The starting design was an antibody Fv whose heavy and light chains sat across several strands and loops of its target, a GNAT family acetyltransferase from Eubacteriales.

The target sequence: MTERQKNLIEKNLKAFVHNFGSIRIEKEDYGRGFYVFWPAESDSYIQYCYSIEYLDGWLYGCVQGKLRMKFTEKRECELYG

The starting design: VH: QVQLQQSDAELVKPGASVKISCKASGYNKTLYNIHWVKQKPEQGLEWIGYIKMDDGETKYNEKFKGKATLTADKSSSTAYMQLNSLTSEDSAVYFCKMTPGGYWGQGTTLTVSS VL: DIVMTQSQKFMSTSLGNRVSVTCKASQNIDDDLAWFQQKPGQSPKTLIYSATNRYSGVPDRFTGSGSGTDFTLTINNVQSEDLAEYFCQQSYDPNSTFGGGTKLEIK

Predicted structure:
């Protein structure tokens, strides 16, 4: 993840961690996507984000969803769908 | 637990071909890659290439083009590496590795002996 | 190819000490660096991804640092089970490459 990408998501990442605890983000091999593991120690990812902008919006949407709505039993967050 | 189970050790003659398998279990996702890595005794690690399990797309280290062929059977969550025209230089331990997650197989020892 | 150089092939230390394993890339690789531990007769184990992030189950005495070309794996309070070889790997370029390894011995 580049310094620009880290800066882009910084605010929403901090908000996510504050509300949900630790998260692990792994970059896609030779691609633009990101795999999200939550909690950070999970064996498998819960979300694939196809771009840094999508990841930023996904983090934001999870926090907004918690503030206003219940999550599903699987604790998945949806941004655009 | 996520596990990568590789096929058993192989003893083969020069000029033969071998096919090593790597089966993923305990993983409920279909979007992941399997990398292959070569390790000779007293030597470092060499990246051979990867295959995307969802669509079969491959990338190869230039040094292994023509030597290695990577394939996948998505329905069985199994990746394969075929090594052709074997020589003593191909004697090594071969590992598979999953990304994301960073899980490693147990290794498959290949011995090429006349 | 991006050459990954681990300048020290062997390091020797005592229990409880702090050691640093270094890795230098021949060009900028951002933070696309992983650290691996390989104990004798075993497969590698991934310790660190994205230069600084520990995988689950990795003790917090393992710390990754650096970005760009210069990277360090620091082992604080070395334990007997840390007897292993340590490798770095870049995934910045499609043709991924490994460092030559650093063998850690414990007196």
């Amino acid at each position: 993840m580049t310094e620009r990408q880290k800066n882009l998501i910084e605010k929403n990442l901090k908000a996510f961690v504050h509300n949900f605890g630790s998260i692990r983000i792994e970059k896609e091999d030779y691609g633009r996507g990101f795999y999200v593991f939550w909690p950070a120690e999970s064996d498998s990812y819960i979300q694939y984000c196809y771009s840094i902008e999508y990841l930023d919006g996904w983090l934001y949407g999870c926090v907004q969803g918690k503030l206003r709505m219940k999550f599903t039993e699987k604790r998945e967050c949806e941004l655009y769908g | 637990q996520v596990q990568l189970q590789q096929s058993d050790a192989e003893l083969v003659k020069p000029g033969a071909s071998v096919k090593i398998s790597c089966k993923a279990s305990g993983y409920n996702k279909t979007l992941y890659n399997i990398h292959w890595v070569k390790q000779k005794p007293e030597q470092g690690l060499e990246w051979i290439g990867y295959i995307k399990m969802d669509d079969g797309e491959t990338k190869y280290n230039e040094k292994f083009k023509g030597k290695a062929t990577l394939t996948a059977d998505k329905s069985s969550s199994t990746a394969y590496m075929q090594l052709n025209s074997l020589t003593s230089e191909d004697s090594a331990v071969y590992f598979c590795k999953m990304t994301p997650g960073g899980y490693w197989g147990q290794g498959t020892t290949l011995t090429v002996s006349s | 190819d991006i050459v990954m150089t681990q300048s020290q092939k062997f390091m020797s230390t005592s229990l409880g000490n702090r050691v640093s394993v270094t890795c230098k890339a021949s060009q900028n690789i951002d933070d696309d660096l992983a650290w691996f531990q390989q104990k004798p007769g075993q497969s590698p184990k991934t310790l660190i991804y994205s230069a600084t992030n520990r995988y689950s189950g990795v003790p917090d005495r393992f710390t990754g640092s650096g970005s760009g070309t210069d990277f360090t794996l620091t082992i604080n309070n070395v334990q007997s089970e840390d007897l292993a070889e340590y490798f770095c790997q870049q995934s910045y370029d499609p043709n991924s490459t490994f460092g030559g390894g650093t063998k850690l011995e414990i007196k």

Every structure and shift in binding here was computed, not measured. Numbering runs sequentially along each chain. Binder residues are marked heavy or light, and the rest are the target's.

The heavy loops met D29 and the aromatics Y35, F37, Y45 and Y48. The light chain covered R24 and E26, and both chains reached Y30.

The first mutant was heavy K29->I + light S91->A. The lysine had rested on Y45 and hydrogen-bonded to its backbone, while the serine grazed Y30. Predicted affinity decreased. Isoleucine still lay against Y45, but its side chain cannot hydrogen-bond, which may explain part of the loss.

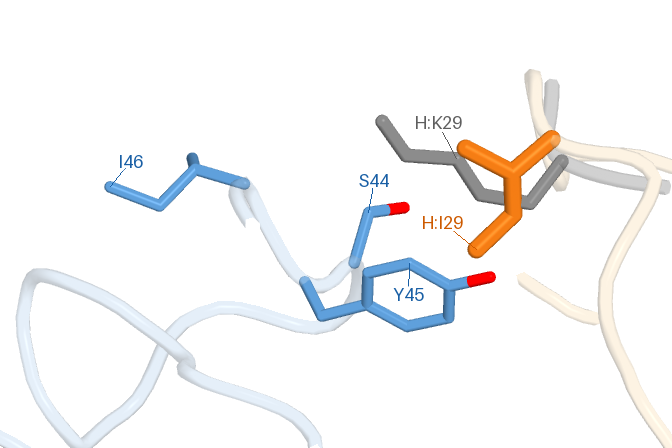
Heavy K29->I, with the old side chain gray, the new one orange, and target S44, Y45 and I46 blue. Throughout, dashed lines are the polar contacts of just the one model drawn; the text goes by what most predictions agree on, which may be fewer bonds.

Next came heavy Y103->F + light D30->Y. The original tyrosine had leaned on D43 and bonded to its backbone, and the aspartate had brushed T2. Predicted affinity increased, and this became the working design. Phenylalanine stayed against D43 without the bond, light Y30 found no lasting partner, and heavy Y50 picked up D29. These contacts offered no clear explanation.

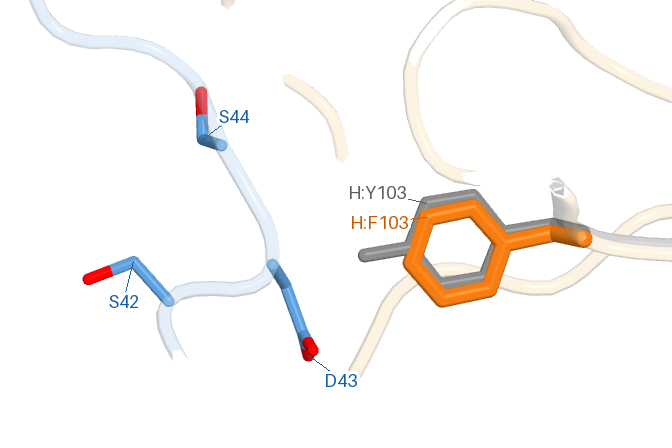
Heavy Y103->F beside target S42, D43 and S44.

Heavy L31->V shortened a leucine that lay against Y35 and Y48, with a backbone hydrogen bond to Y45. The edit was predicted to impair binding. Valine kept Y35 and the bond, but was apparently too short to reach Y48.

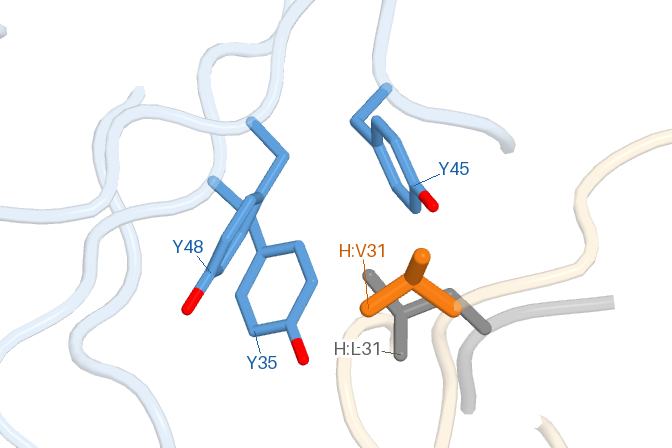
Heavy L31->V among target Y35, Y45 and Y48.

Heavy L31->K + heavy N33->K replaced that same leucine and an asparagine hydrogen-bonded to D29. The pair was predicted to improve binding and was carried forward. Heavy K31 kept Y48 and the Y45 bond, while heavy K33 formed salt bridges with E28 and D29 and bonded to the D29 backbone. Positive charge probably suited this acidic loop, although neither edit was tested alone.

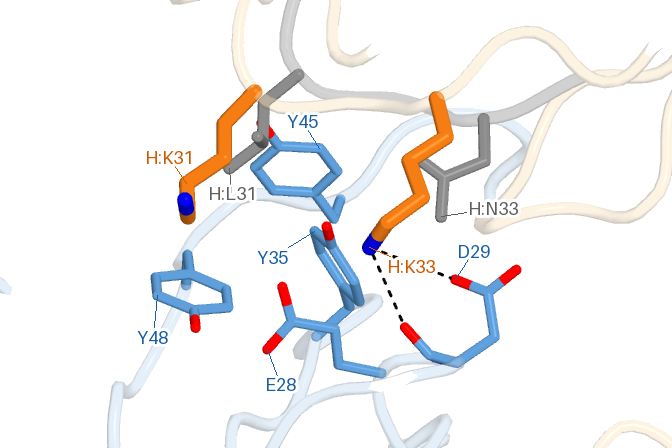
Heavy L31->K + heavy N33->K with target E28, D29, Y35, Y45 and Y48.

In heavy T30->L + light Y49->H, the threonine had only skimmed Y45, whereas the tyrosine covered R24 and E26. Predicted affinity fell. Leucine added no contact, histidine held only E26, and light Y55 also lost R24. Uncovering that arginine was a plausible cost.

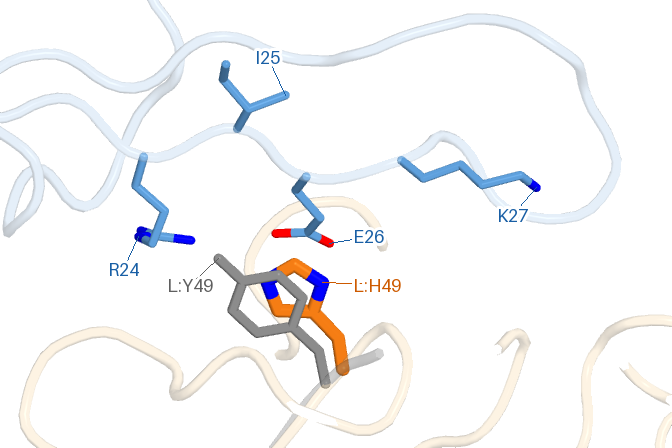
Light Y49->H along target R24 through K27.

Light S56->E changed a serine that touched E41 and bonded to its backbone. This mutant was predicted to bind less well. The bond disappeared and the new carboxylate sat close to E41, where the like charges probably repelled.

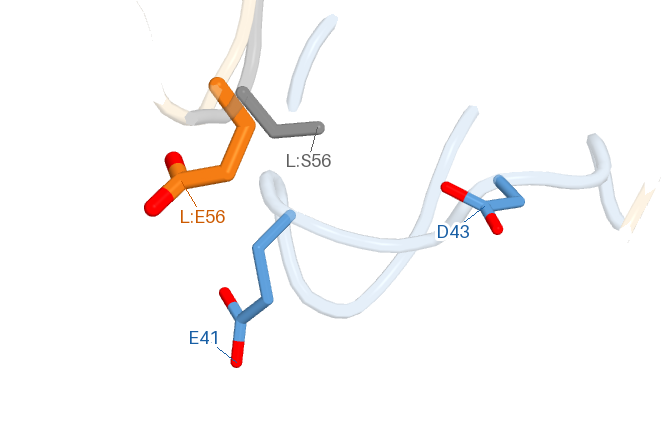
Light S56->E near target E41 and D43.

Heavy P100->F replaced a proline nestled against Y35, F37 and Y45. The result was a decrease in predicted affinity. Phenylalanine met the same aromatics, but despite new contacts elsewhere, heavy K31 lost Y48 and heavy K33 lost D29. The larger ring may have displaced its neighbours.

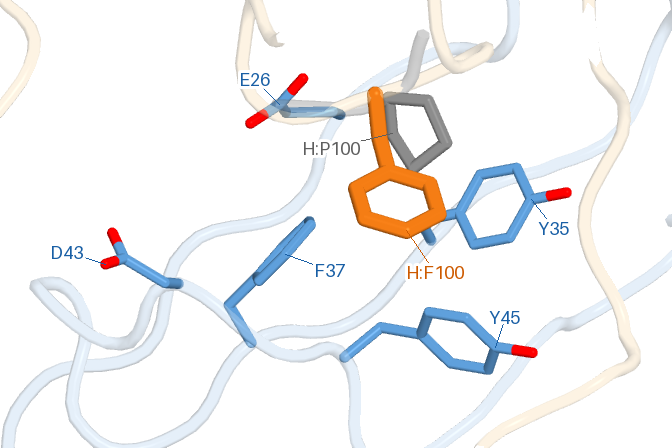
Heavy P100->F with target Y35, F37 and Y45.

Heavy Y50->R + light S91->R altered two neighbours of target Y30, the tyrosine pressed against it and the serine just within reach. Predicted affinity dropped sharply. The complex could not be modelled reliably, so crowding by two long, charged side chains remained only a guess.

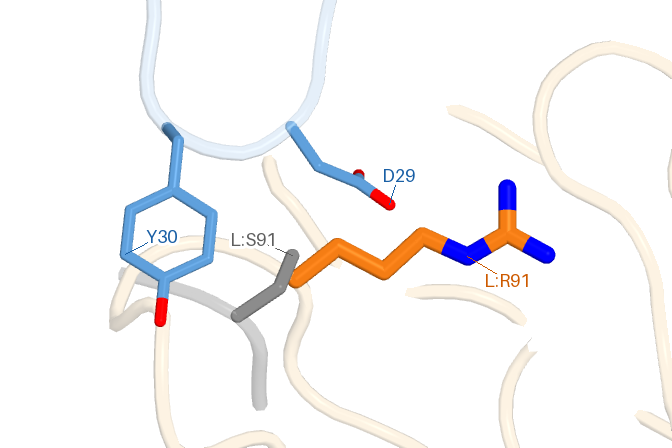
Light S91->R near target D29 and Y30.

Light Y92->D replaced a tyrosine with no stable hold on the target. Predicted affinity increased, and the edit joined the working design. The aspartate's backbone bonded to Y30, heavy W47 and heavy K59 closed against that residue, and light D31 bridged to K6, although light D32 lost its bridge to K27. The smaller side chain may have let both chains settle around Y30.

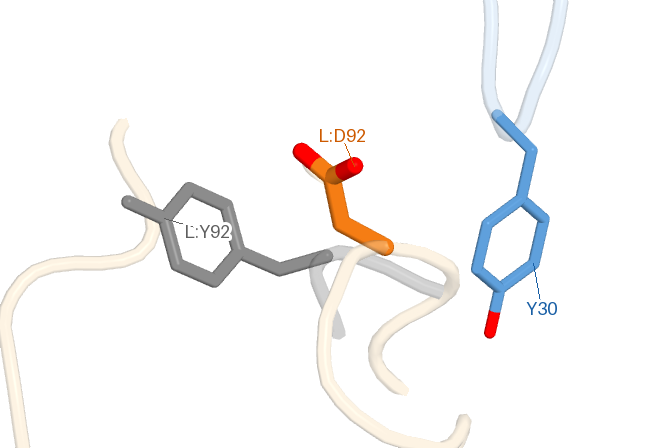
Light Y92->D beside target Y30.

Heavy K33->N + light Y49->Q exchanged the lysine bridging E28 and D29 and the tyrosine over R24 and E26. Predicted affinity was essentially unchanged. Asparagine hydrogen-bonded to D29, glutamine did so to E26, and heavy K31 took over the E28 salt bridge, perhaps compensating for what was lost. The working design stayed as it was.

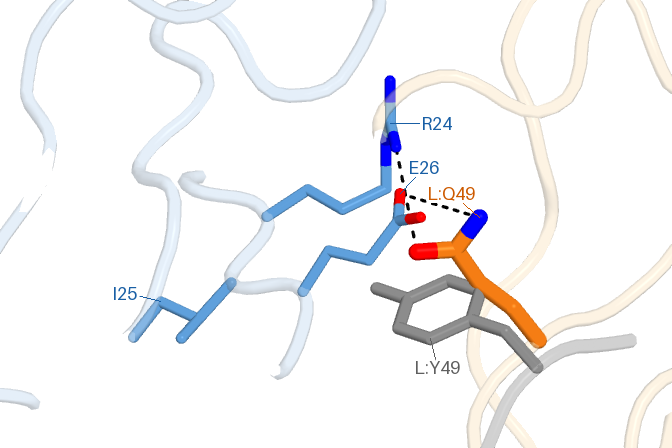
Light Y49->Q along target R24, I25 and E26.

Light S50->A + light S56->F changed two serines, the first without a regular partner and the second bonded to the E41 backbone. Predicted binding held level, and neither edit was kept. Alanine remained disengaged, while phenylalanine lay against E41, its broad surface possibly offsetting the missing bond.

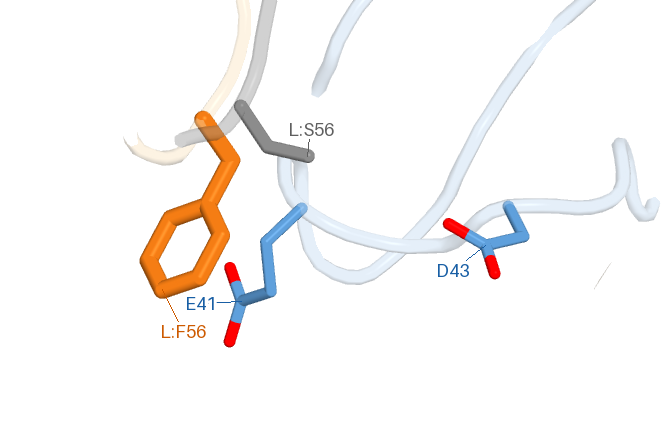
Light S56->F near target E41 and D43.

In heavy T99->S + light Y55->W, the threonine had touched and bonded to D29, and the tyrosine had spanned R24 and E26, bonding to the latter. Together the edits were predicted to impair binding. Serine retained only the bond, tryptophan retained only R24, and light Y49 slipped off E26. The loosened hold on that glutamate probably contributed.

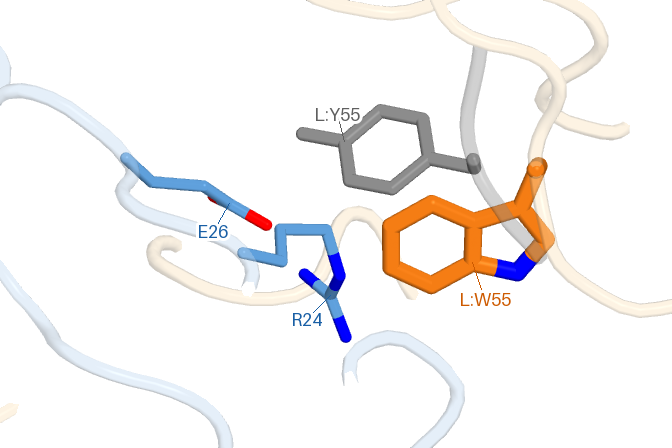
Light Y55->W with target R24 and E26.

Heavy K29->F + heavy K33->N removed one lysine bonded to the Y45 backbone and another paired with E28 and D29. A large decrease in predicted affinity followed. Phenylalanine touched S44 and Y45 without bonding, and asparagine scarcely reached D29, although heavy K31 again bridged to E28. Since this asparagine had been tolerated earlier, the phenylalanine or the combination was the likelier cause.

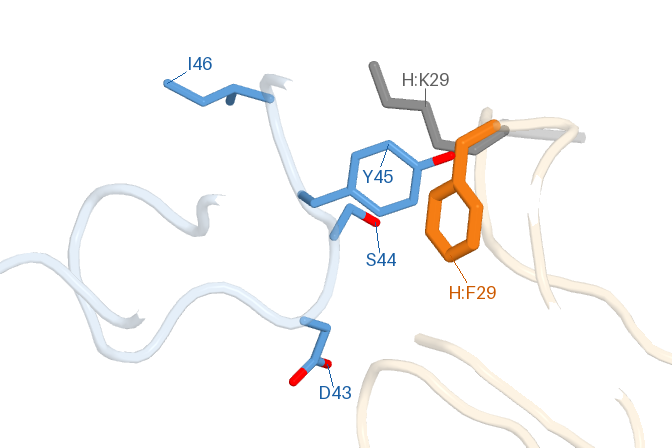
Heavy K29->F beside target D43 through I46.

Light S50->F + light D93->E changed the disengaged serine and an aspartate resting on Y30. Predicted affinity decreased. Phenylalanine reached E26 and K27, while glutamate nearly lost Y30. Either edit could have been responsible, and added contact did not guarantee a gain.

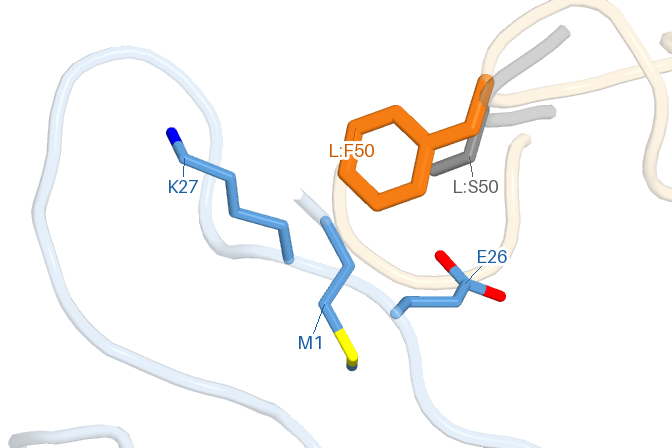
Light S50->F with target M1, E26 and K27.

Light Y30->D restored the starting residue where tyrosine had made no sustained contact. Predicted affinity hardly moved, and the tyrosine stayed. Aspartate merely brushed T2, which suggested that heavy Y103->F had mattered more in their earlier pairing.

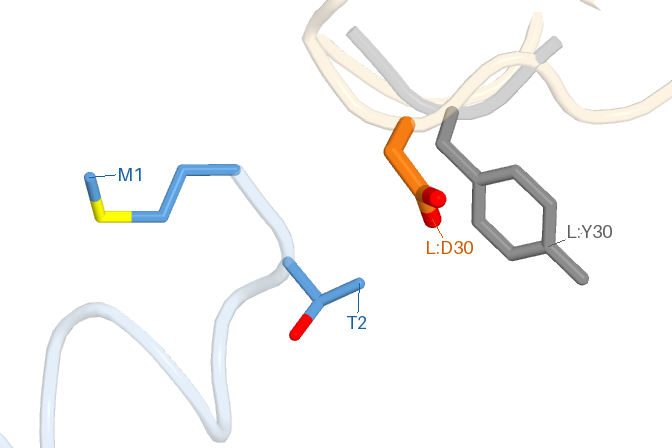
Light Y30->D near target M1 and T2.

Light D93->P again replaced the aspartate resting on target Y30. It made little difference to predicted binding and was not adopted. Proline preserved the contact, so fit seemed more important here than charge.

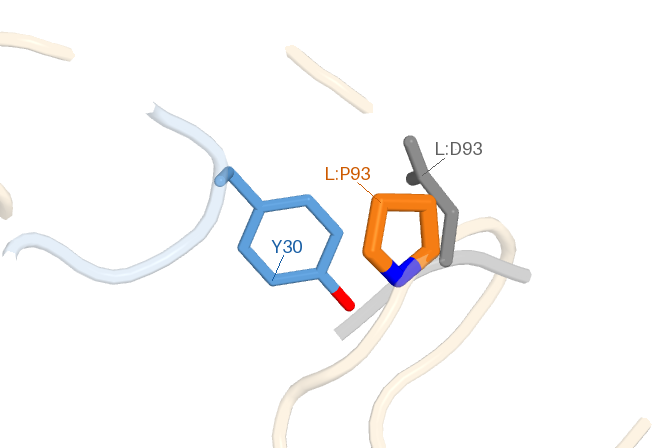
Light D93->P beside target Y30.

Heavy P100->L + light D92->L replaced the proline among the aromatics and the aspartate whose backbone bonded to Y30. This mutant was predicted to impair binding severely. The antibody took a different pose, with heavy L100 against R24 and E41 and backbone-bonded to D43, and light L92 lacking a steady partner. Disturbing both sites may have undone the original fit.

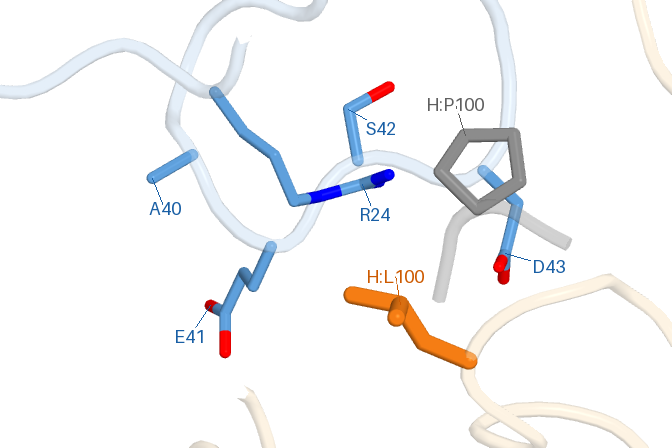
Heavy P100->L near target R24, E41 and D43, with the old binder laid onto the new pose.

Heavy K33->W exchanged the lysine that bridged E28 and D29. Predicted affinity decreased steeply. Tryptophan touched E28, D29 and Y30 but could form no salt bridges, and heavy K59 and light D93 both lost Y30. Its bulk probably disrupted a site better served by polar partners.

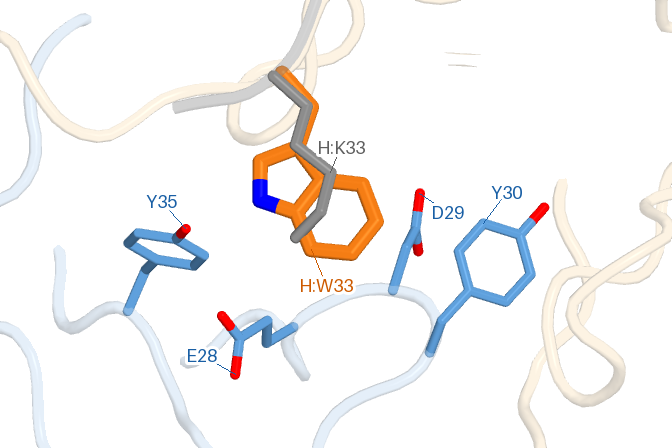
Heavy K33->W with target E28, D29, Y30 and Y35.

The best design overall therefore carried heavy L31->K + heavy N33->K + heavy Y103->F + light D30->Y + light Y92->D. Its predicted binding was far better than at the start, with moderate confidence in the modelled interface.

Its sequence: VH: QVQLQQSDAELVKPGASVKISCKASGYNKTKYKIHWVKQKPEQGLEWIGYIKMDDGETKYNEKFKGKATLTADKSSSTAYMQLNSLTSEDSAVYFCKMTPGGFWGQGTTLTVSS VL: DIVMTQSQKFMSTSLGNRVSVTCKASQNIYDDLAWFQQKPGQSPKTLIYSATNRYSGVPDRFTGSGSGTDFTLTINNVQSEDLAEYFCQQSDDPNSTFGGGTKLEIK

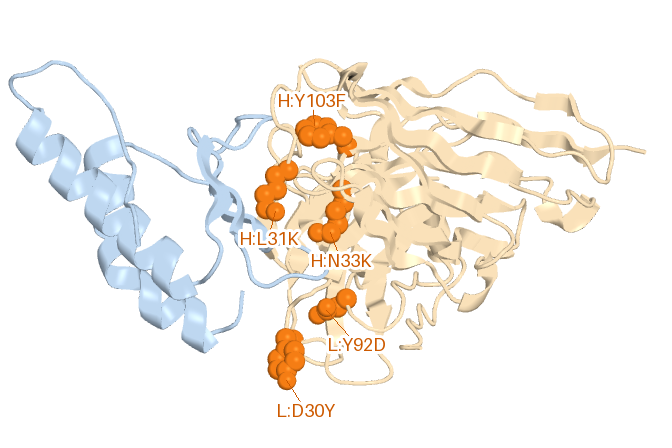
The final complex, with the target pale blue, the binder pale orange, and side chains that differ from the start as orange spheres.

Against this target, the predictions favored lysines at heavy 31 and heavy 33, the first reaching Y48 and the second pairing with E28 and D29. They favored surrounding target Y30 with heavy W47, heavy Y50 and heavy K59, with aspartate at light 92 bonding through its backbone. The aromatic patch was best served by compact heavy P100 and by heavy K29 bonding to Y45, while tyrosines at light 49 and light 55 suited R24 and E26. Phenylalanine seemed to suit heavy 103, and light 30 was forgiving.

The predictions argued against negative charge beside E41, a short valine at heavy 31, and bulky rings at heavy 33 or heavy 100. On the less certain evidence of paired edits, they also discouraged hydrophobic residues at heavy 29 and arginines around target Y30.